Engineer: A phenylalanine on a target loop, with several binder side chains gathered around it, marks this site on the DUF4864 domain-containing protein from Neisseriales. The target sequence is: MRKWIGALLGCMLAAPAAAYSDEARLPFTGQADQLPVQVVVDFLGHRLGADGRFEYATLKIEQHSRPEAFEHARITVVREGLLDDSVHGNRWRFDVNRTADGRWRIDTLREDFSCRRGRAGWGVQPCR

The starting minibinder, 81 residues long, is: SRARRLRRLALGARLRFSHKFQPGPAAARRPRRPLRPDDTIIMEGTLRDPDGRVLARERLEVPADASFTTLFNRVLARLLS

The two are predicted to dock like this:
């Protein structure tokens, strides 16, 4: 294979697949009748569970908006008690902004992890 | 009305949702297992004003036989009604 293709493979090996799938979908704009929290729920989709398959113990969604900044919402989603051997939980932090036509758009996403062993607390490195 | 509820959200209202599993009677009691159709999902929603005062609270206990989005939208609709 040519050197260019080898360089491409090297770049792919450096990036985790989960980060590519979520961040590559930003910005993400909801439907006209959706609230910011509904846009986030749609964005996460089946990660939150479907058809009796909720492969975690608890989920918390919290939206916070400031009175003087009504066009911006901060939403935190915490999923804990995963069935995974290494990951205990996911935390997603969203910045969601109102567009000129009245819809809500996810502009930023930060994801970190809680691990079953090793690192205490939350961190951006994947769990081992 | 829905318009009144949306205006409260635009004034910086705070939303909190949580859910947890309650194992059904037929399921084996094992930690960290997939949810089964006879398990119960408990969803709670709370709407607060910027001072932290509770404006609305709703709780729904349902079998785990629908998507999270479907169940979430039912709780949200009740909360904002």
């Amino acid at each position: 294979m040519r050197k260019w293709i080898g360089a491409l493979l090297g770049c792919m090996l450096a990036a985790p697949a989960a980060a590519y799938s979520d961040e590559a979908r930003l910005p993400f704009t909801g439907q006209a009748d959706q609230l910011p929290v509904q846009v986030v729920v749609d964005f996460l989709g089946h990660r939150l569970g479907a058809d009796g398959r909720f492969e975690y113990a608890t989920l918390k969604i919290e939206q916070h908006s400031r009175p003087e900044a009504f066009e911006h919402a901060r939403i935190t989603v915490v999923r804990e008690g995963l069935l995974d051997d290494s990951v205990h939980g996911n935390r997603w932090r969203f910045d969601v902004n109102r567009t000129a036509d009245g819809r809500w758009r996810i502009d930023t996403l930060r994801e970190d992890f809680s691990c079953r062993r090793g690192r205490a607390g939350w961190g951006v490195q994947p769990c081992r | 009305s829905r318009a009144r509820r949306l205006r409260r959200l635009a004034l910086g209202a705070r939303l909190r949702f949580s859910h947890k599993f309650q194992p059904g009677p037929a399921a084996a009691r094992r930690p960290r297992r997939p949810l089964r159709p006879d398990d119960t999902i408990i969803m709670e929603g709370t709407l607060r004003d910027p001072d932290g005062r509770v404006l609305a609270r709703e709780r729904l206990e349902v079998p785990a036989d629908a998507s999270f989005t479907t169940l979430f939208n039912r709780v949200l609709a009740r909360l904002l009604s």

Analyst: That residue is target F54. Every structure and binding outcome here is a prediction, with no experiment behind it. Mutations are always in the binder, and the partners they touch are in the target.

Engineer: The first candidate combines R2L, R14M and R33K. Helical R2 has no lasting partner, while loop residues R14 and R33 lie against H64 and graze L83, respectively. What happens?

Analyst: It is predicted to bind more weakly than the start. The new residues keep the same partners, but binder F68 loses a backbone hydrogen bond to G49. No single mutation can be blamed.

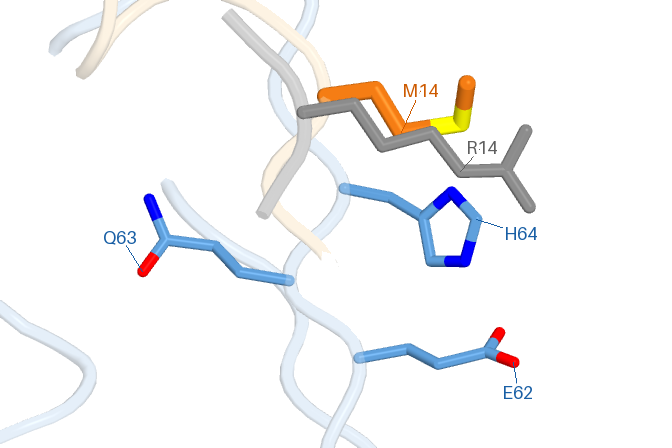
R14M near target E62, Q63 and H64, with the old side chain gray, the new one orange and target residues blue. The close-ups each come from a single predicted structure, whose polar contacts are dashed; the discussion ignores those that don't recur across predictions.

Engineer: What about L11Q, in the first helix, where leucine brushes F70?

Analyst: Predicted binding hardly moves. Glutamine brushes P67 instead, so the position seems peripheral in this pose.

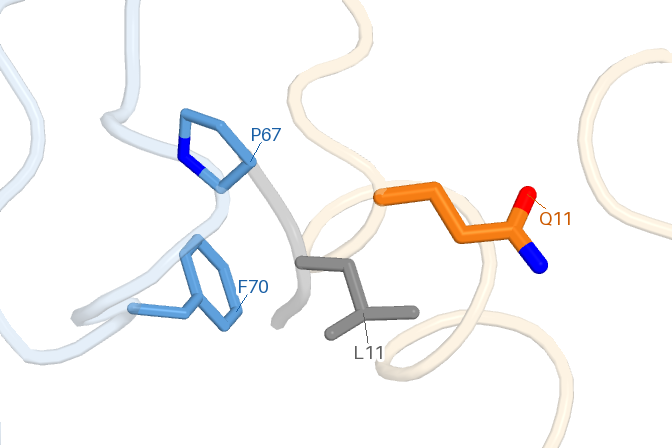
L11Q beside target P67 and F70.

Engineer: R32E reverses a loop charge. The arginine bonds to the D84 backbone and sits against the positive R116.

Analyst: Expected binding is about the same. Glutamate forms a salt bridge with R116 and meets G81, perhaps only offsetting the lost hydrogen bond.

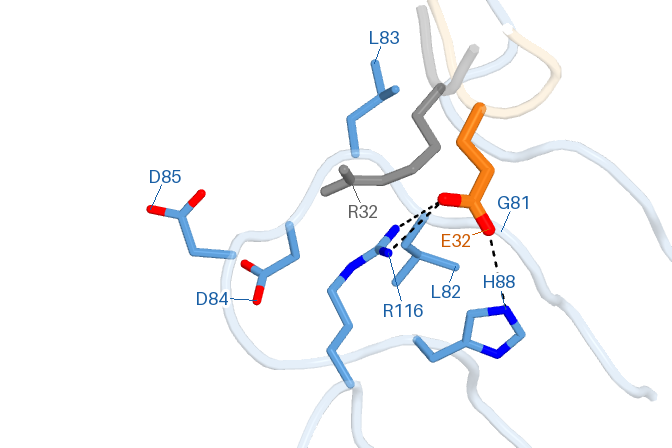
R32E with target G81, D84 and R116.

Engineer: And R32K with F72L and L76V? In the third helix, F72 covers V37, Q38, V41 and I61, and L76 meets Q38.

Analyst: This one is predicted to bind more weakly. K32 has no stable partner, L72 keeps only V41, and V76 still reaches Q38. Thinner coverage of the hydrophobic patch is a plausible cause, though not an isolated one.

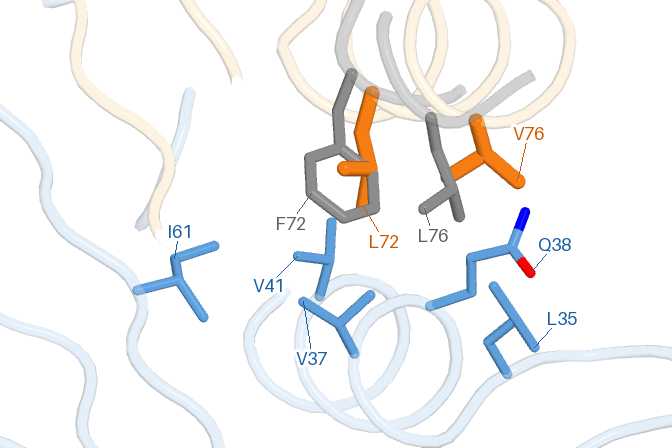
F72L and L76V facing target V37, Q38, V41 and I61.

Engineer: Next come R14H, F21L and F68W. R14 touches H64, strand residue F21 touches F54, Y56 and A57, and helical F68 nestles among V41, L48, F54, L59 and I61.

Analyst: The prediction matches the current lead. H14 keeps H64, and L21 trades packing for a backbone bond to A57. W68 loses the G49 bond but keeps its hydrophobic neighbors, suggesting room for a larger ring.

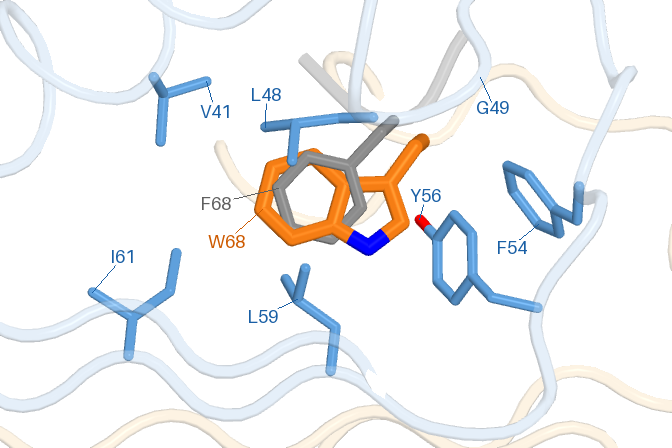
F68W among target V41, L48, F54, L59 and I61.

Engineer: Suppose F68W comes with H19M and L76S. Strand residue H19 contacts Y56 and L59, and L76 leans on Q38.

Analyst: Modelled binding stays level, although the pose shifts. M19 pairs its backbone with I61, W68 loses V41 and I61, and S76 disengages. New contacts with target L35 and W104 may compensate.

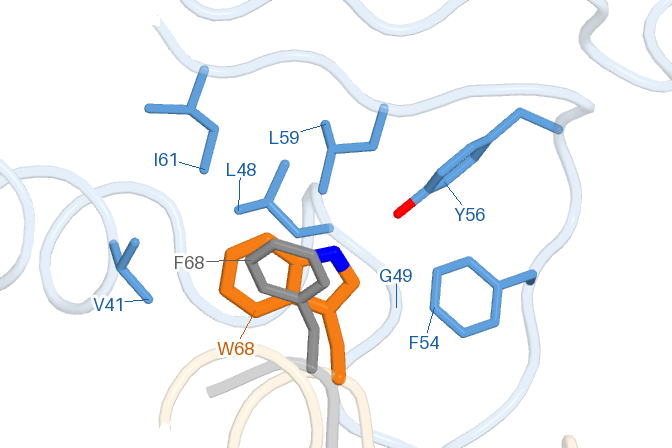
F68W with target L48, F54 and L59.

Engineer: How does R33I fare, replacing the arginine that grazes L83?

Analyst: It is predicted to bind about as tightly. Isoleucine reaches F54 through A57 as well as L83, but binder R32 and P34 lose packing, so the loop apparently just redistributes its contacts.

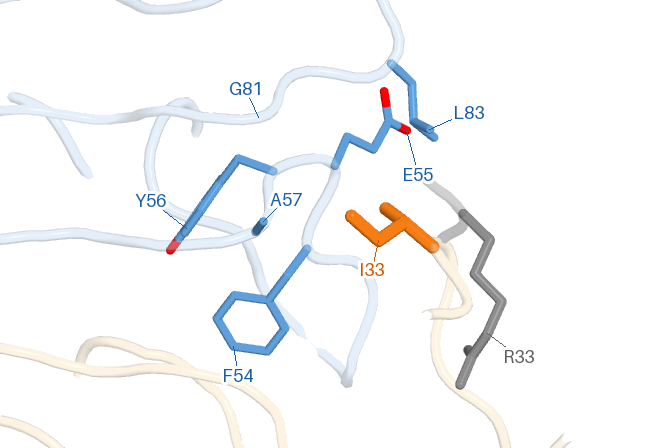
R33I near target F54, Y56 and L83.

Engineer: P34W changes the adjacent proline, which rests on L83.

Analyst: Computed binding is essentially unchanged. Tryptophan turns to R53 while binder R33 takes over L83, probably an even exchange.

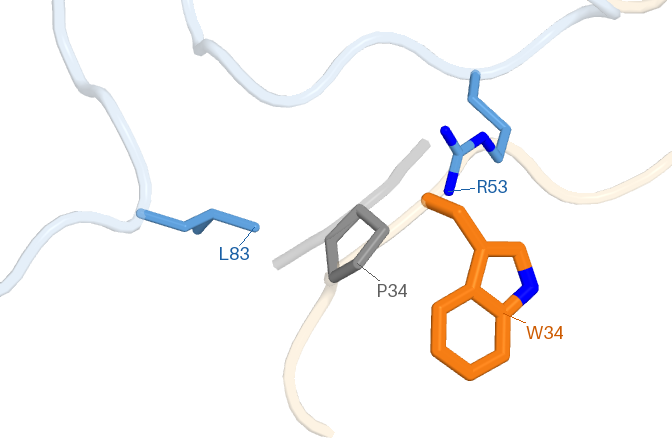
P34W with target R53 and L83.

Engineer: What does F68W do alone, in that hydrophobic pocket by F54?

Analyst: It makes no clear difference to predicted binding, so the start remains the current lead. Tryptophan keeps the nonpolar partners without the G49 bond. Either aromatic ring seems to serve.

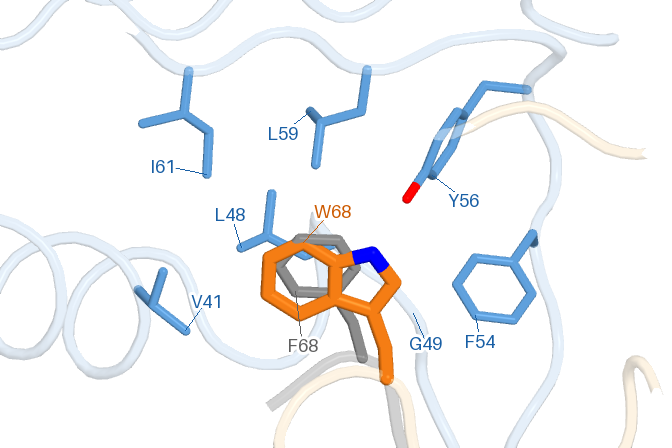
F68W beside target L48, G49 and F54.

Engineer: A13G removes a methyl group from a loop residue that skims Q63 and S65.

Analyst: That candidate is predicted to bind more tightly and becomes the current lead. G13 makes a backbone hydrogen bond with S65, possibly because glycine permits backbone angles that alanine disfavors.

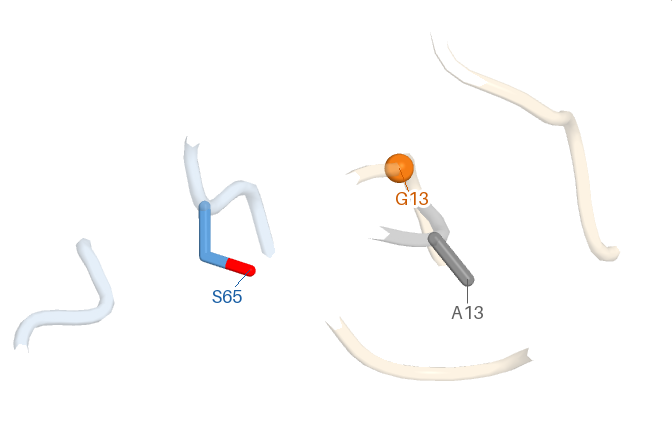
A13G next to target S65.

Engineer: On that background, take R32S, P50I and F68V. R32 contacts L83, D84 and R116, loop residue P50 meets P67, and F68 fills its pocket.

Analyst: Weaker binding is predicted. S32 only grazes L83, I50 retains P67, and V68 reaches just F54. Valine is probably too small for the pocket, although the losses at position 32 may contribute.

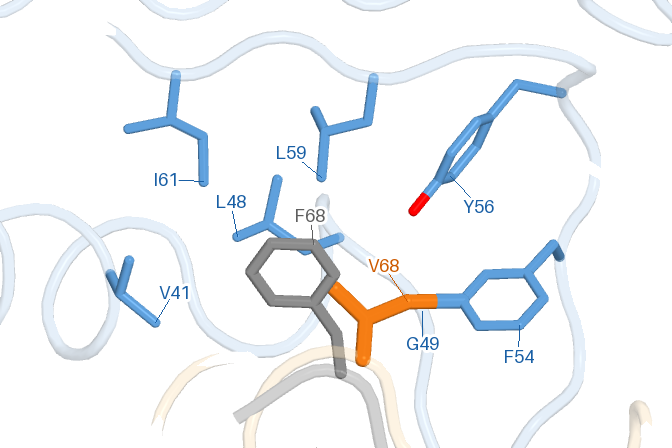
F68V among target V41, L48, F54 and L59.

Engineer: What of G13Q, R14Y and F68Q? G13 bonds to S65, R14 touches H64 and forms a salt bridge with E62, and F68 contacts V41, L48, L59 and I61.

Analyst: The combination is predicted to bind more weakly. Q13 exchanges the S65 bond for contact with F70, Y14 finds no regular partner, and Q68 loses V41 and I61. Burying a polar amide there is likely costly, but any of these mutations could matter.

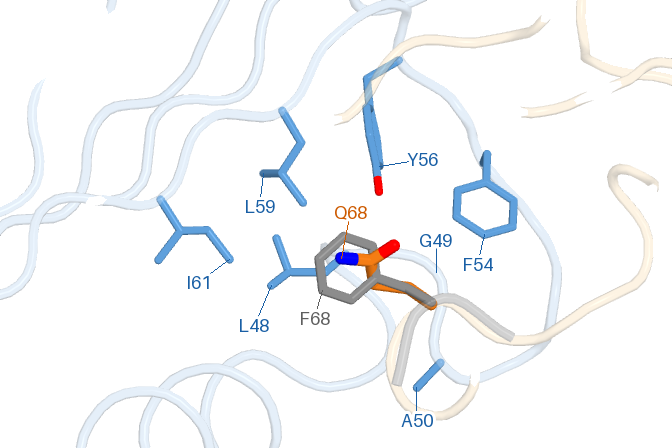
F68Q near target L48, G49, F54 and L59.

Engineer: N73H alters a third-helix residue that hydrogen bonds to Q38.

Analyst: Expected affinity holds steady, and the current lead stays. Histidine merely brushes Q38, so that bond appears dispensable.

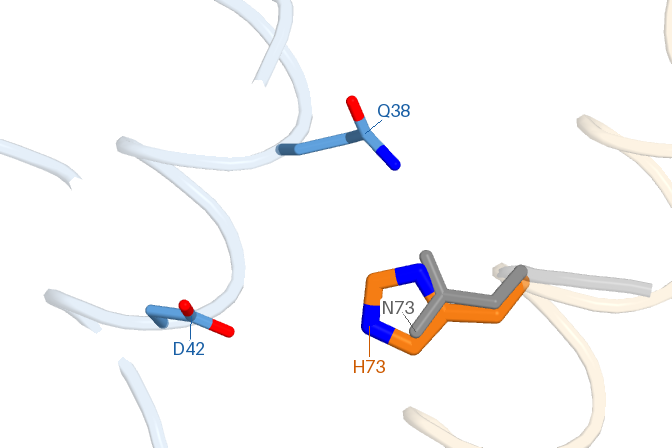
N73H with target Q38 and D42.

Engineer: Now R7A, L11Q and F72Y. In the current lead, first-helix R7 bonds to the D33 backbone, L11 touches P36 and W104, and F72 covers V37, Q38 and V41.

Analyst: This candidate is predicted to bind more tightly, and all three mutations carry forward. The pose shifts: A7 is free, Q11 takes over the D33 bond and engages target L35 and W104, and Y72 keeps V37 and V41. Binder F17 pairs with Q63, while the S65 bond disappears. L11Q alone is neutral in the starting design, so any benefit from it presumably depends on the other changes.

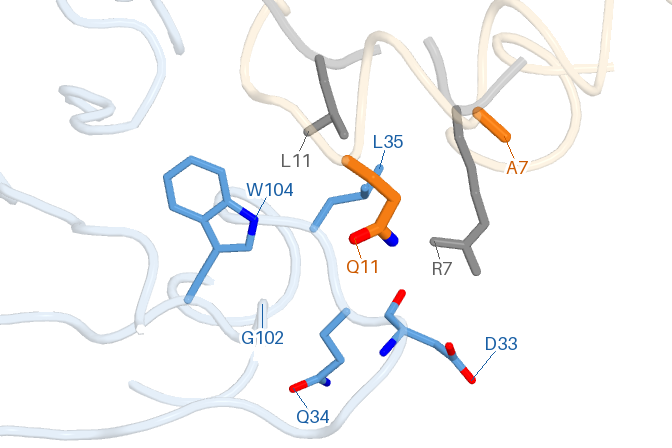
L11Q and R7A near target D33, L35 and W104, with the old binder laid onto the new pose.

Engineer: K20I replaces a strand lysine lying against K60.

Analyst: Predicted binding is comparable, so lysine stays. Isoleucine also lies against K60, suggesting that charge matters little here.

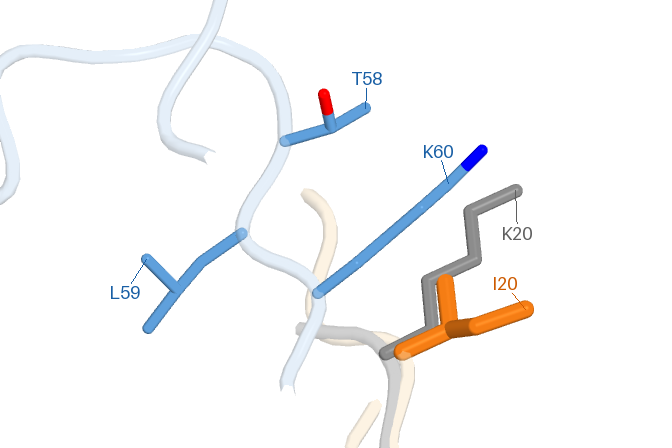
K20I beside target T58, L59 and K60.

Engineer: And H19A, F21V and S81A? H19 and F21 pair their backbones with I61 and L59, respectively, and both rest against I61. Terminal S81 has no partner.

Analyst: Binding is modelled as similar, and the current lead stands. The pose moves so that A19 pairs with L59 and V21 with A57. Backbone bonds need no particular side chain, which may let the strand slide.

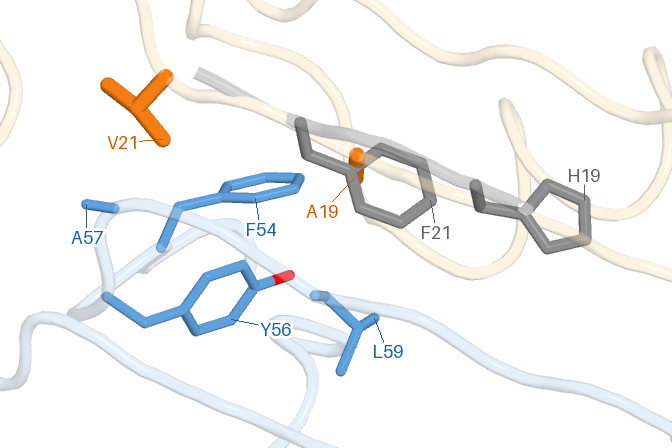
F21V and H19A near target A57 and L59, with the old binder laid onto the new pose.

Engineer: R14W changes the loop arginine that now leans on F70.

Analyst: It is predicted to bind far more weakly, and the binder can no longer be placed reliably. A bulky, rigid ring may not fit this loop, but there are no dependable contacts to explain the result.

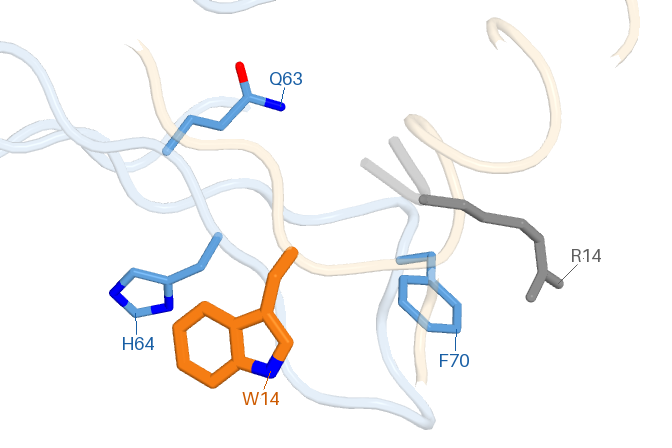
R14W laid onto the earlier design's pose, near target Q63, H64 and F70.

Engineer: What about A66I, just before the third helix, where alanine lightly touches D51 and F54?

Analyst: Tighter binding is predicted, making this the current lead. I66 forms a backbone bond with D51, while binder F21 gains F54 and Y56, and Y72 gains I61. The branched side chain may favor an extended backbone suited to pairing.

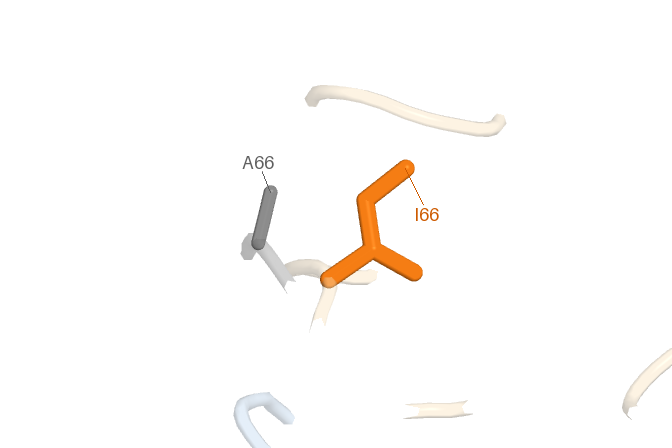
A66I in close-up, with no target residue near enough to be drawn.

Engineer: I66R puts a positive charge on that residue, whose backbone bonds to the acidic D51.

Analyst: The candidate is predicted to bind far more weakly. Arginine forms no salt bridge and only grazes F54. The D51 bond goes, as does the one between binder A64 and G52, so loop shape seems to matter more than matching charges.

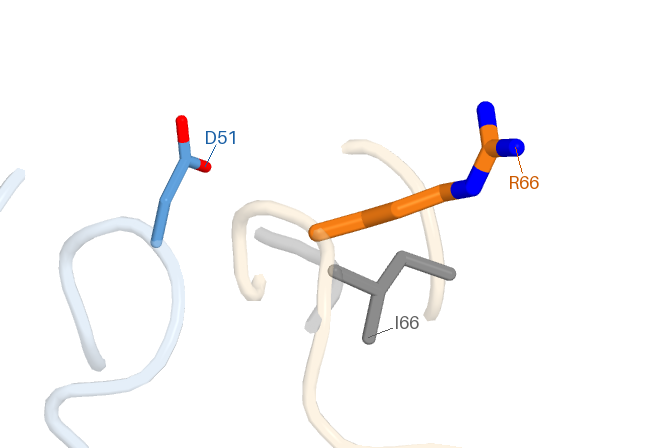
I66R near target D51.

Engineer: Which design is best overall?

Analyst: The one carrying R7A, L11Q, A13G, A66I and F72Y, which is predicted to bind far more tightly than the start, with a confidently modelled interface. Its sequence is: SRARRLARLAQGGRLRFSHKFQPGPAAARRPRRPLRPDDTIIMEGTLRDPDGRVLARERLEVPADISFTTLYNRVLARLLS

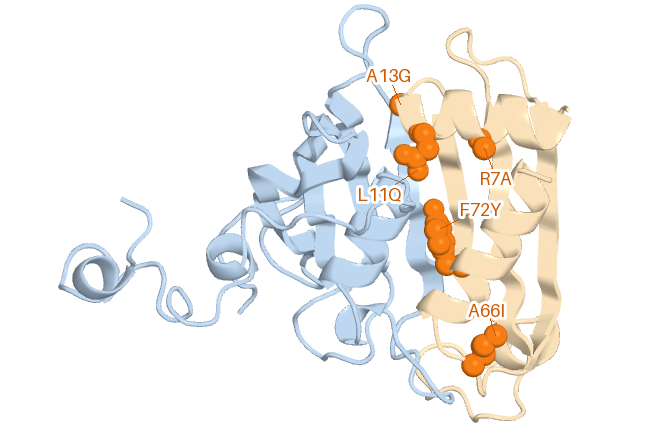
The whole final complex, with the target pale blue, the binder pale orange and side chains that differ from the start as orange spheres.

Engineer: So what does this target want from a binder?

Analyst: The predictions favor backbone pairing around an aromatic core. Binder residues 17, 19 and 21 pair with target Q63, I61 and L59, and side chains at 19 to 21 tolerate change. Phenylalanine or tryptophan suits position 68, and tyrosine or phenylalanine suits 72, over the target's V37, V41, L48, L59 and I61.

In the binder's loops, they favor glycine at 13, arginine at 14 and isoleucine at 66. Glutamine at 11 is favored in company with A7 and Y72. They argue most strongly against tryptophan at 14 and arginine at 66. More tentatively, since those mutations come in groups, they disfavor a small or polar residue at 68 and a smaller one at 72.